# Editing a minibinder against a NIPSNAP family protein

The target was a NIPSNAP family protein from Acidobacteriota.

Target sequence: MSRTVTRMSVGAALLLTGYFIGQASTREVVMAQQQTGTRVFELRTYTVPDATQLDMLNARFRDHTRRIFDRHGMTSIGYWTPIDTPNTLIYILAHPSQEEAKKHWAEFNADPEWQKVRTETREKGLTGVKTESRFLQPTDYSAIK

Starting binder sequence: QMSLAEMYREYYAEFQDYLEEEARRGASSATGASLNANGNVVYSEDDVEAAFEEFMRRLRQQQ

The predicted pose of the binder on its target:
Amino acid sequence: MSRTVTRMSVGAALLLTGYFIGQASTREVVMAQQQTGTRVFELRTYTVPDATQLDMLNARFRDHTRRIFDRHGMTSIGYWTPIDTPNTLIYILAHPSQEEAKKHWAEFNADPEWQKVRTETREKGLTGVKTESRFLQPTDYSAIK
Amino acid sequence: QMSLAEMYREYYAEFQDYLEEEARRGASSATGASLNANGNVVYSEDDVEAAFEEFMRRLRQQQ
Repeated sequence: MSRTVTRMSVGAALLLTGYFIGQASTREVVMAQQQTGTRVFELRTYTVPDATQLDMLNARFRDHTRRIFDRHGMTSIGYWTPIDTPNTLIYILAHPSQEEAKKHWAEFNADPEWQKVRTETREKGLTGVKTESRFLQPTDYSAIK
Repeated sequence: QMSLAEMYREYYAEFQDYLEEEARRGASSATGASLNANGNVVYSEDDVEAAFEEFMRRLRQQQ
């Protein structure tokens, strides 16, 4: 991404008709954009028995789960419900690698806030969540990688 | 004596492998894990804690 440079405004921006400030490069940002290596992605499909549990599942993600994922380095890419299939939530996480994903899932499941939320939602009737997961490697033409 | 959190940190990845292996074997519902029509492992969130406890019990017996 070579983005447009930022305006310089250190002191007065001086435009000499005939001279210039030789450093207003944006720097270095430069720095080498430490390029993230290619991440792996995890496609997750949750199904529930009915619309009431789907509402509860969505609320749990909205109010709790996404924040807990973020705290453990599990990056939300997006969350969707299929247009033609009921009672289903599909989402994608990004992880630095499959090995890191295993560590992050272990930390997520050990998280006391997650344990509390899972228990509380189960007690309220969110009892039929089934989970499927598969890992994906991005292609070189993906907009997200 | 390890807490549940310490056990998850130490063993959860191996437990996930165990769930997948049990599902692929067609093994019982002790774990709740099965294969769907596409061959992907499916498991129930409600079964995870009990399945993990059973996994840990078996692991300890193998020393």

All structures and the effects of every edit were inferred from computational predictions, not measured.

## Step 1: N40H/D46S

In the starting binder, the first reference, N40 on strand 2 hydrogen-bonded to target E132, and D46 on helix 2 rested against target R122 and T127. Binding under N40H/D46S was predicted to be severely impaired. H40 kept the hydrogen bond and reached R134, while S46 only bonded to the T127 backbone. Removing an acid beside R122 may have hurt, though neither edit was tested alone.

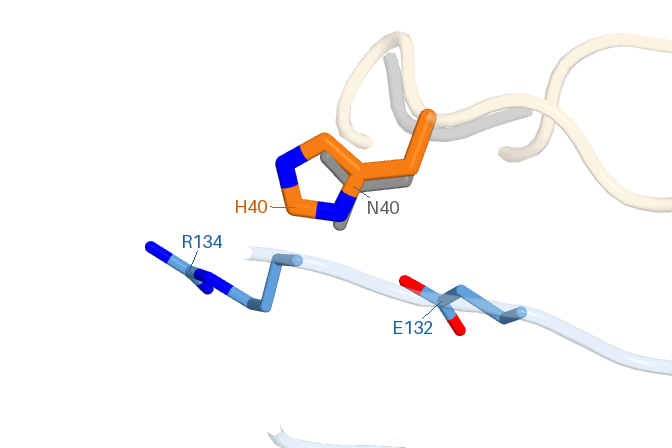
N40H beside target E132 and R134, with the old side chain gray, the new one orange and target residues blue. Dashes in these pictures mark polar contacts in a single prediction; the text goes by what most predictions agree on, which may be fewer bonds.

## Step 2: S44D/E49N

S44 on strand 2 grazed target V129 and K130, and E49 on helix 2 grazed target R118. Relative to the reference, S44D/E49N seemed to strongly disfavor complex formation. D44 formed a salt bridge with K130, and N49 hydrogen-bonded to Q115 and R118, so the added contacts did not explain the loss.

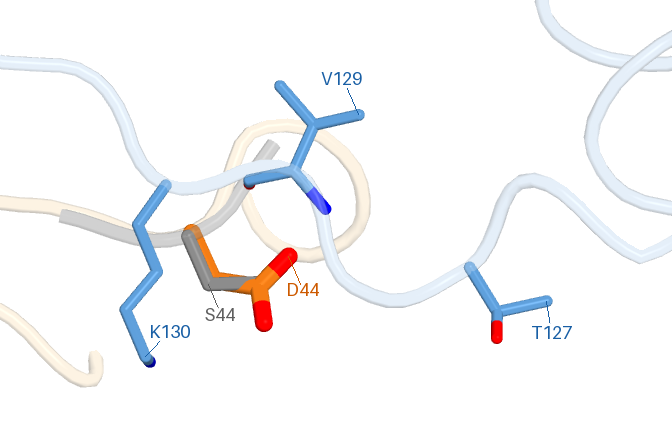
S44D with target T127, V129 and K130.

## Step 3: Y8S

Y8 on helix 1 lay against target N109 and A110. The takeaway for Y8S: predicted binding deteriorated sharply. The binder could no longer be placed reliably, suggesting that serine was too small to replace the ring's packing on this target helix.

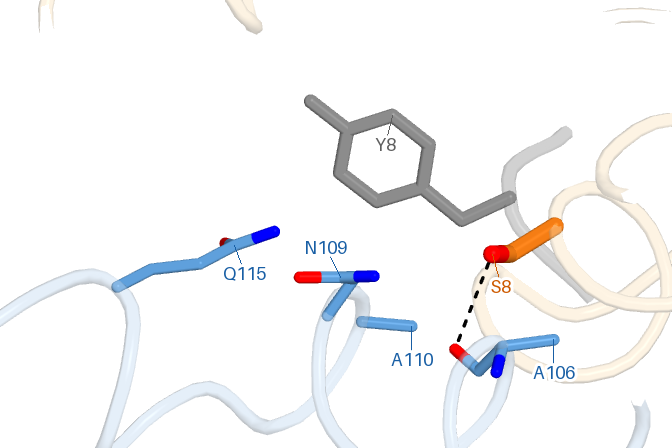
Y8S with target A106, N109, A110 and Q115.

## Step 4: A13L/E45N

A13 on helix 1 touched target K102. E45 on helix 2 formed a salt bridge with target R60, packed against R118 and V129, and made a backbone hydrogen bond to V129. Binding under A13L/E45N was predicted to be greatly impaired, and the binder's position became uncertain. Neutral asparagine cannot make the salt bridge, a plausible cause, although leucine may have contributed.

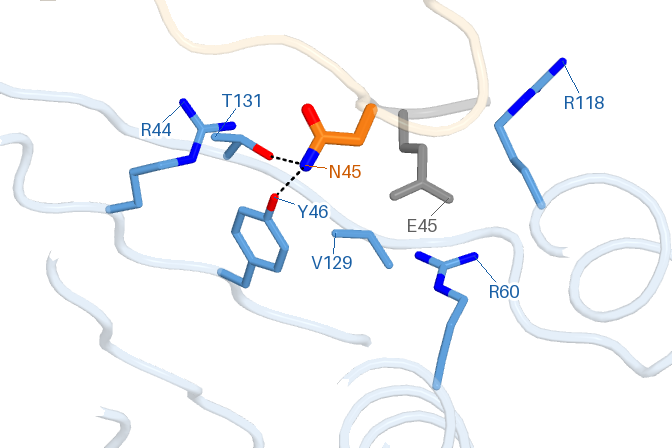
E45N with target residues including R60, R118 and V129.

## Step 5: Y8L/E45M

These edits replaced the binder's ring on target N109 and A110 and its acid at target R60. Compared with the reference, Y8L/E45M appeared to heavily disfavor complex formation. No dependable arrangement emerged. Both side chains offered hydrophobic bulk without the original polar groups, and either could have been responsible.

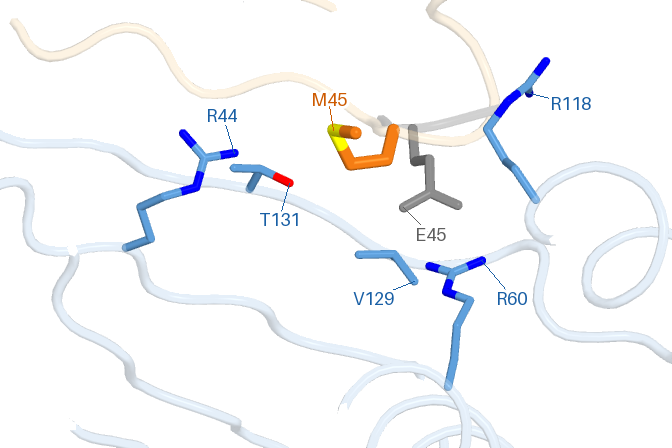
E45M with target residues including R60, R118 and V129.

## Step 6: A13G/N36S

A13 sat against target K102, and N36 on strand 1 hydrogen-bonded to target E132. For A13G/N36S, predicted binding held steady, and the reference stayed. S36 kept the bond, apparently an adequate polar substitute. G13 only brushed K102, which gained a salt bridge with binder D17, while binder V42 lost its packing on K130.

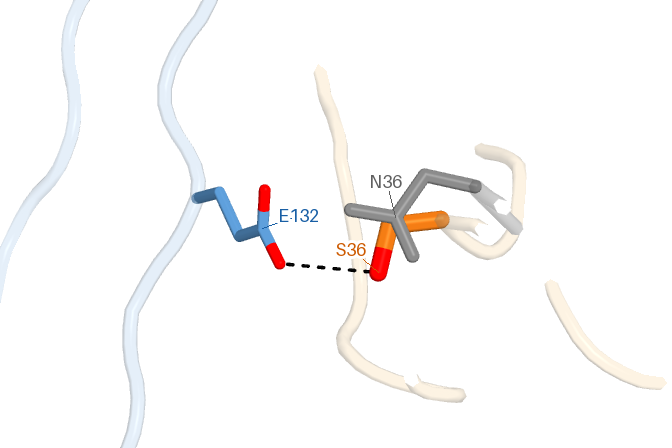
N36S with target E132.

## Step 7: S44E

S44 made only glancing contact with target V129 and K130. Binding under S44E was predicted to be impaired. E44 packed against K130, and binder D46 gained a salt bridge with R118, which left the decline unexplained. Together with step 2, it suggested that an acid suited this position poorly despite the nearby lysine.

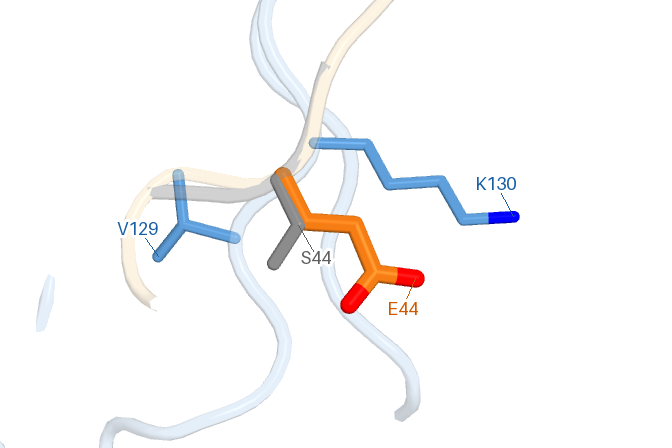
S44E with target V129 and K130.

## Step 8: N40R/E49D

N40 hydrogen-bonded to target E132, while E49 scarcely reached target R118. Relative to the reference, N40R/E49D seemed to favor complex formation, and it became the new reference. R40 formed a salt bridge with E132 and packed against both it and R134, despite the latter's like charge. D49 formed a salt bridge with R118. The binder shifted, losing the packing of A13 on target K102 and Y43 on target T131. The two charge pairs probably outweighed those losses, but their shares could not be separated.

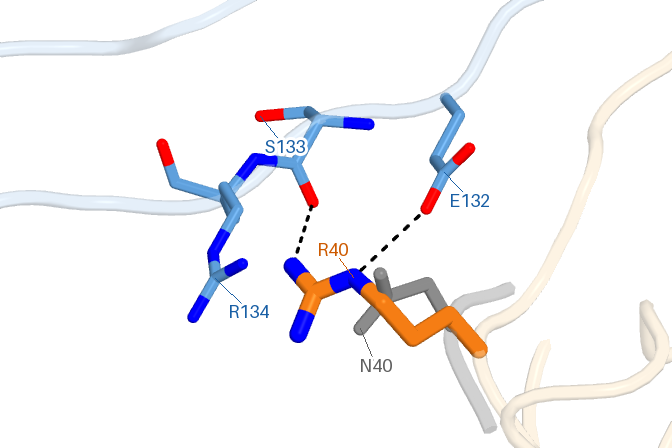
N40R with target E132, S133 and R134.

## Step 9: F52M

F52 on helix 2 had no consistent contact with the target. The takeaway for F52M: predicted binding improved, so it joined N40R/E49D in the reference. M52 also stayed clear of the target, and binder D46 lost a salt bridge with target R122. The contacts did not explain the gain, which may have come from packing within the binder.

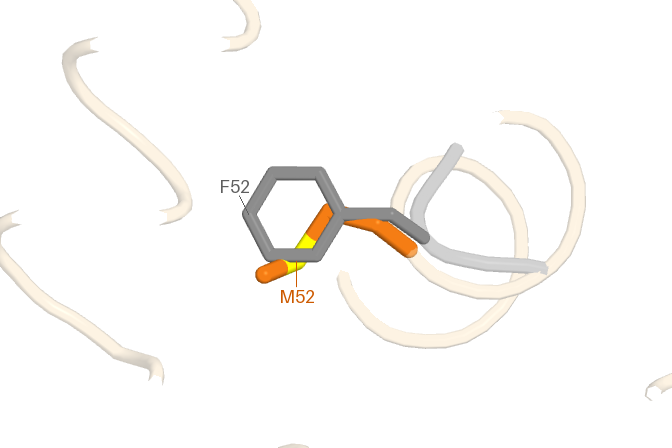
F52M, with no target residue close enough to draw.

## Step 10: V42L/E45L

V42 on strand 2 leaned on target K130, and E45 paired with target R60. Binding under V42L/E45L was predicted to be severely impaired. L42 still met K130, while L45 kept the backbone bond to V129 and packed against target Y46. Several neighboring contacts rearranged, but the missing R60 salt bridge was the likeliest cost.

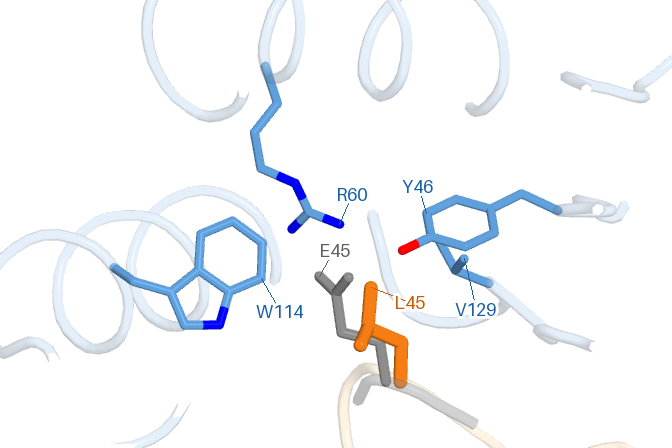
V42L/E45L's second edit, E45L, with target Y46, R60, W114 and V129, the old binder laid onto the new pose.

## Step 11: E45Y

This edit changed only E45, the binder's partner for target R60, R118 and V129. Against the reference, E45Y seemed to strongly disfavor complex formation. Y45 hydrogen-bonded to target W114, packed against it, and kept the R118 and V129 contacts. These evidently could not replace the R60 salt bridge. Binder Y12 and D46 also lost packing on target N109 and R122, respectively.

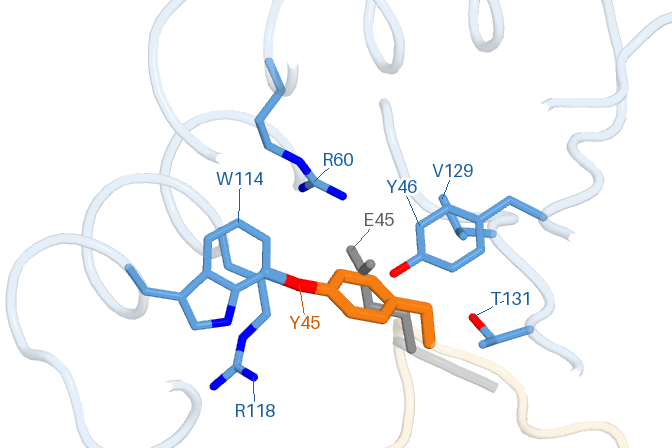
E45Y with target residues including R60, W114, R118 and V129.

## Step 12: S3T/Y43V

S3, in a loop, made no lasting target contact, and Y43 on strand 2 shared a backbone hydrogen bond with target T131. With S3T/Y43V, predicted binding held steady, and neither edit was kept. T3 stayed away from the target, V43 preserved the bond, and binder D46 regained its R122 salt bridge. A backbone bond needs no ring, which probably explained the tolerance.

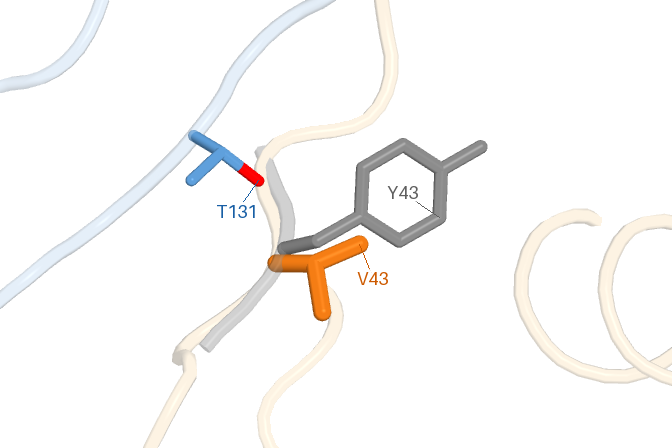
Y43V with target T131.

## Step 13: R9I/Y12F

On helix 1, R9 touched target A110, and Y12 lay across target W105, A106 and N109. Binding under R9I/Y12F was predicted to be impaired. I9 contacted E107 and A110, while F12 kept W105 and A106 but lost N109. The tyrosine hydroxyl may have helped engage N109, although the loss of arginine could also have mattered.

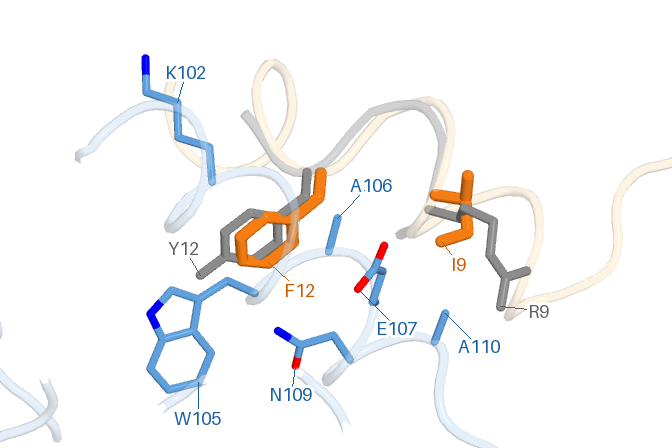
Y12F and R9I with target residues including W105, A106, E107, N109 and A110.

## Step 14: Y12P

Y12 spanned target W105, A106 and N109. Relative to the reference, Y12P appeared to heavily disfavor complex formation. The binder shifted, and P12 touched only A106. Proline removed the broad aromatic surface and, lacking a backbone NH, may also have distorted helix 1.

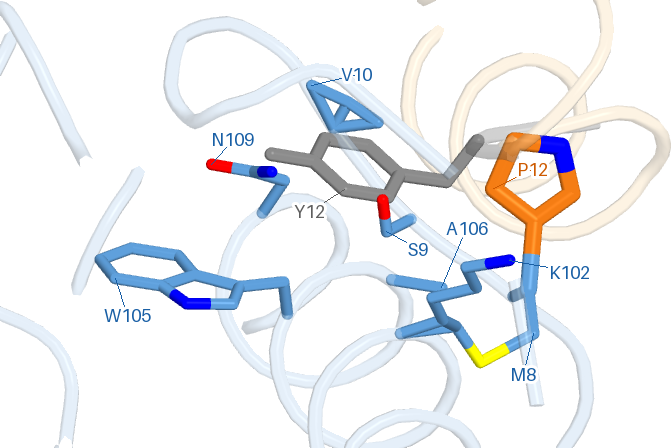
Y12P with target residues including W105, A106 and N109.

## Step 15: V42T/D46G

V42 rested on target K130, and D46 on target R122 and T127. The takeaway for V42T/D46G: predicted binding deteriorated sharply. T42 left K130 and merely skimmed T131 and E132, while G46 hardly reached R122. Lost packing at either site could have been the cause, as could glycine loosening helix 2.

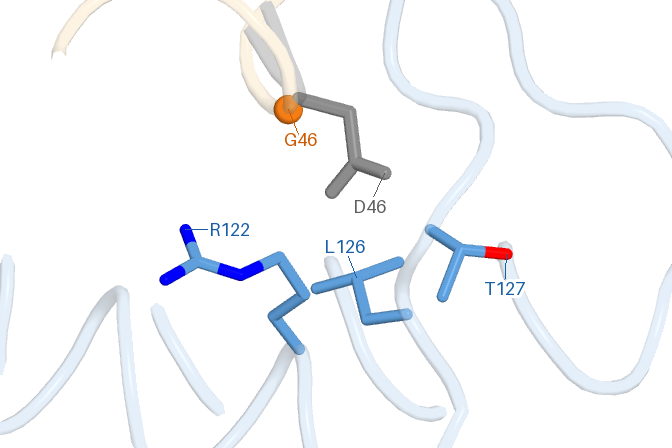
D46G with target R122, L126 and T127.

## Step 16: V48Y

V48 on helix 2 lightly touched target R118. Binding under V48Y was predicted to be preserved, and the reference stood. Y48 only grazed N109 and R118, so its bulk apparently added little. Binder D46 gained the R122 salt bridge, while R40 lost packing on target E132.

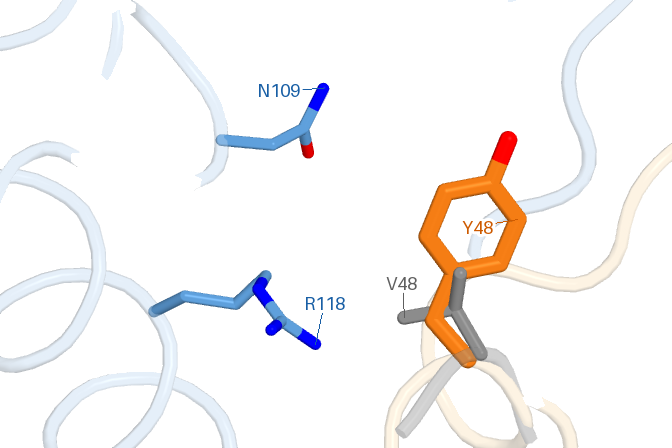
V48Y with target N109 and R118.

## Step 17: E45F

E45 bridged to target R60 and lay against R118 and V129. Compared with the reference, E45F seemed to strongly disfavor complex formation. F45 retained just a faint contact with V129. Binder Y12 lost target N109, and D46 lost R122 and T127, suggesting that the glutamate helped seat the wider interface.

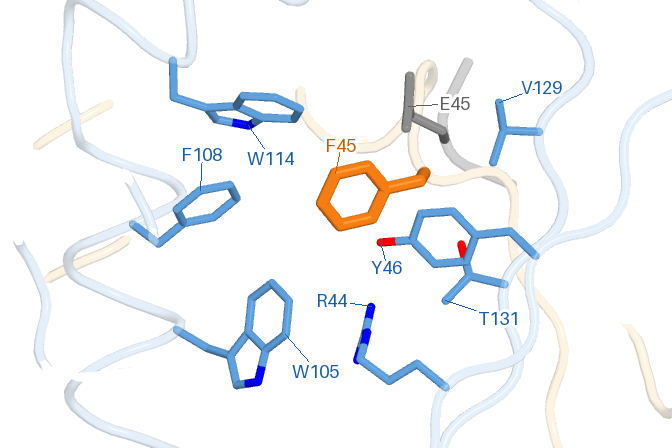
E45F with target residues including Y46, W114 and V129.

## Step 18: E54L

E54 on helix 2 had no persistent target contact. For E54L, predicted binding held steady, and the edit was not adopted. L54 likewise stayed off the interface, the probable reason it mattered little. The salt bridge from binder D46 to target R122 reappeared without evident benefit.

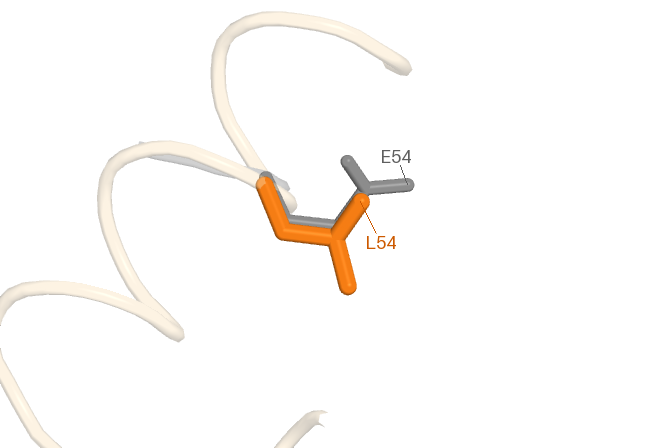
E54L, with no target residue near enough to show.

## Step 19: A5R/E45D

A5 on helix 1 touched target A110, and E45 reached target R60. Binding under A5R/E45D was predicted to be greatly impaired. R5 added contact with P112. D45 kept the V129 backbone bond but paired with R118 instead of R60, while binder D46 and D49 formed salt bridges with R122. Aspartate was probably too short for R60, though A5R may have shared the blame.

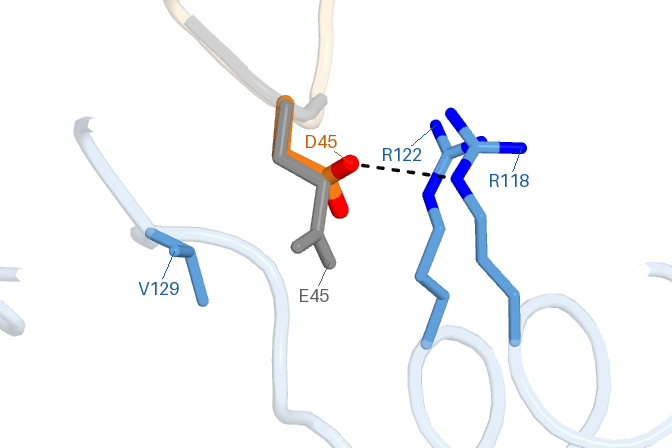
E45D with target R118, R122 and V129, the old binder laid onto the new pose.

## What the predictions favor

The best design carried N40R/E49D/F52M and was predicted to bind far better than the start, with a confidently modelled interface.

Final binder sequence: QMSLAEMYREYYAEFQDYLEEEARRGASSATGASLNANGRVVYSEDDVDAAMEEFMRRLRQQQ

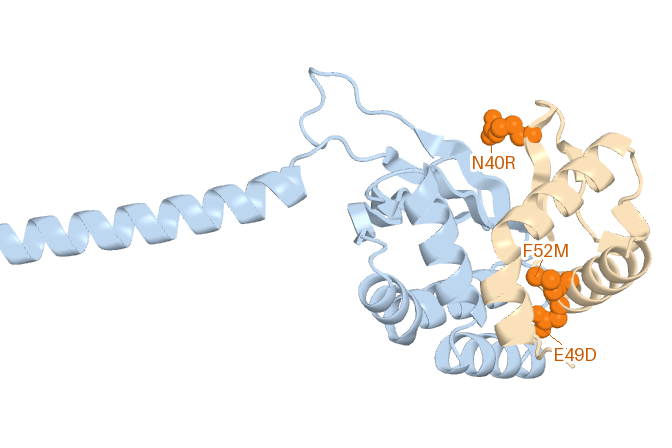
The final complex, with the target pale blue, the binder pale orange and side chains differing from the start as orange spheres.

The predictions favored glutamate at binder position 45, with both the charge and the length to reach target R60. Every design that replaced it fared far worse. They also favored tyrosines at 8 and 12 against the target helix spanning W105 to A110.

Along the target's K130 to R134 strand, the preferred binder offered valine at 42, a backbone hydrogen bond at 43, a polar side chain at 36 and arginine at 40 for E132. Aspartates at 46 and 49 faced target R122 and R118, although R40 and D49 were only tested together, and D46 was never changed alone. Methionine at 52 helped without touching the target.

The predictions argued against an acid at 44, serine at 8, proline at 12, and trading the R60 salt bridge for contacts elsewhere.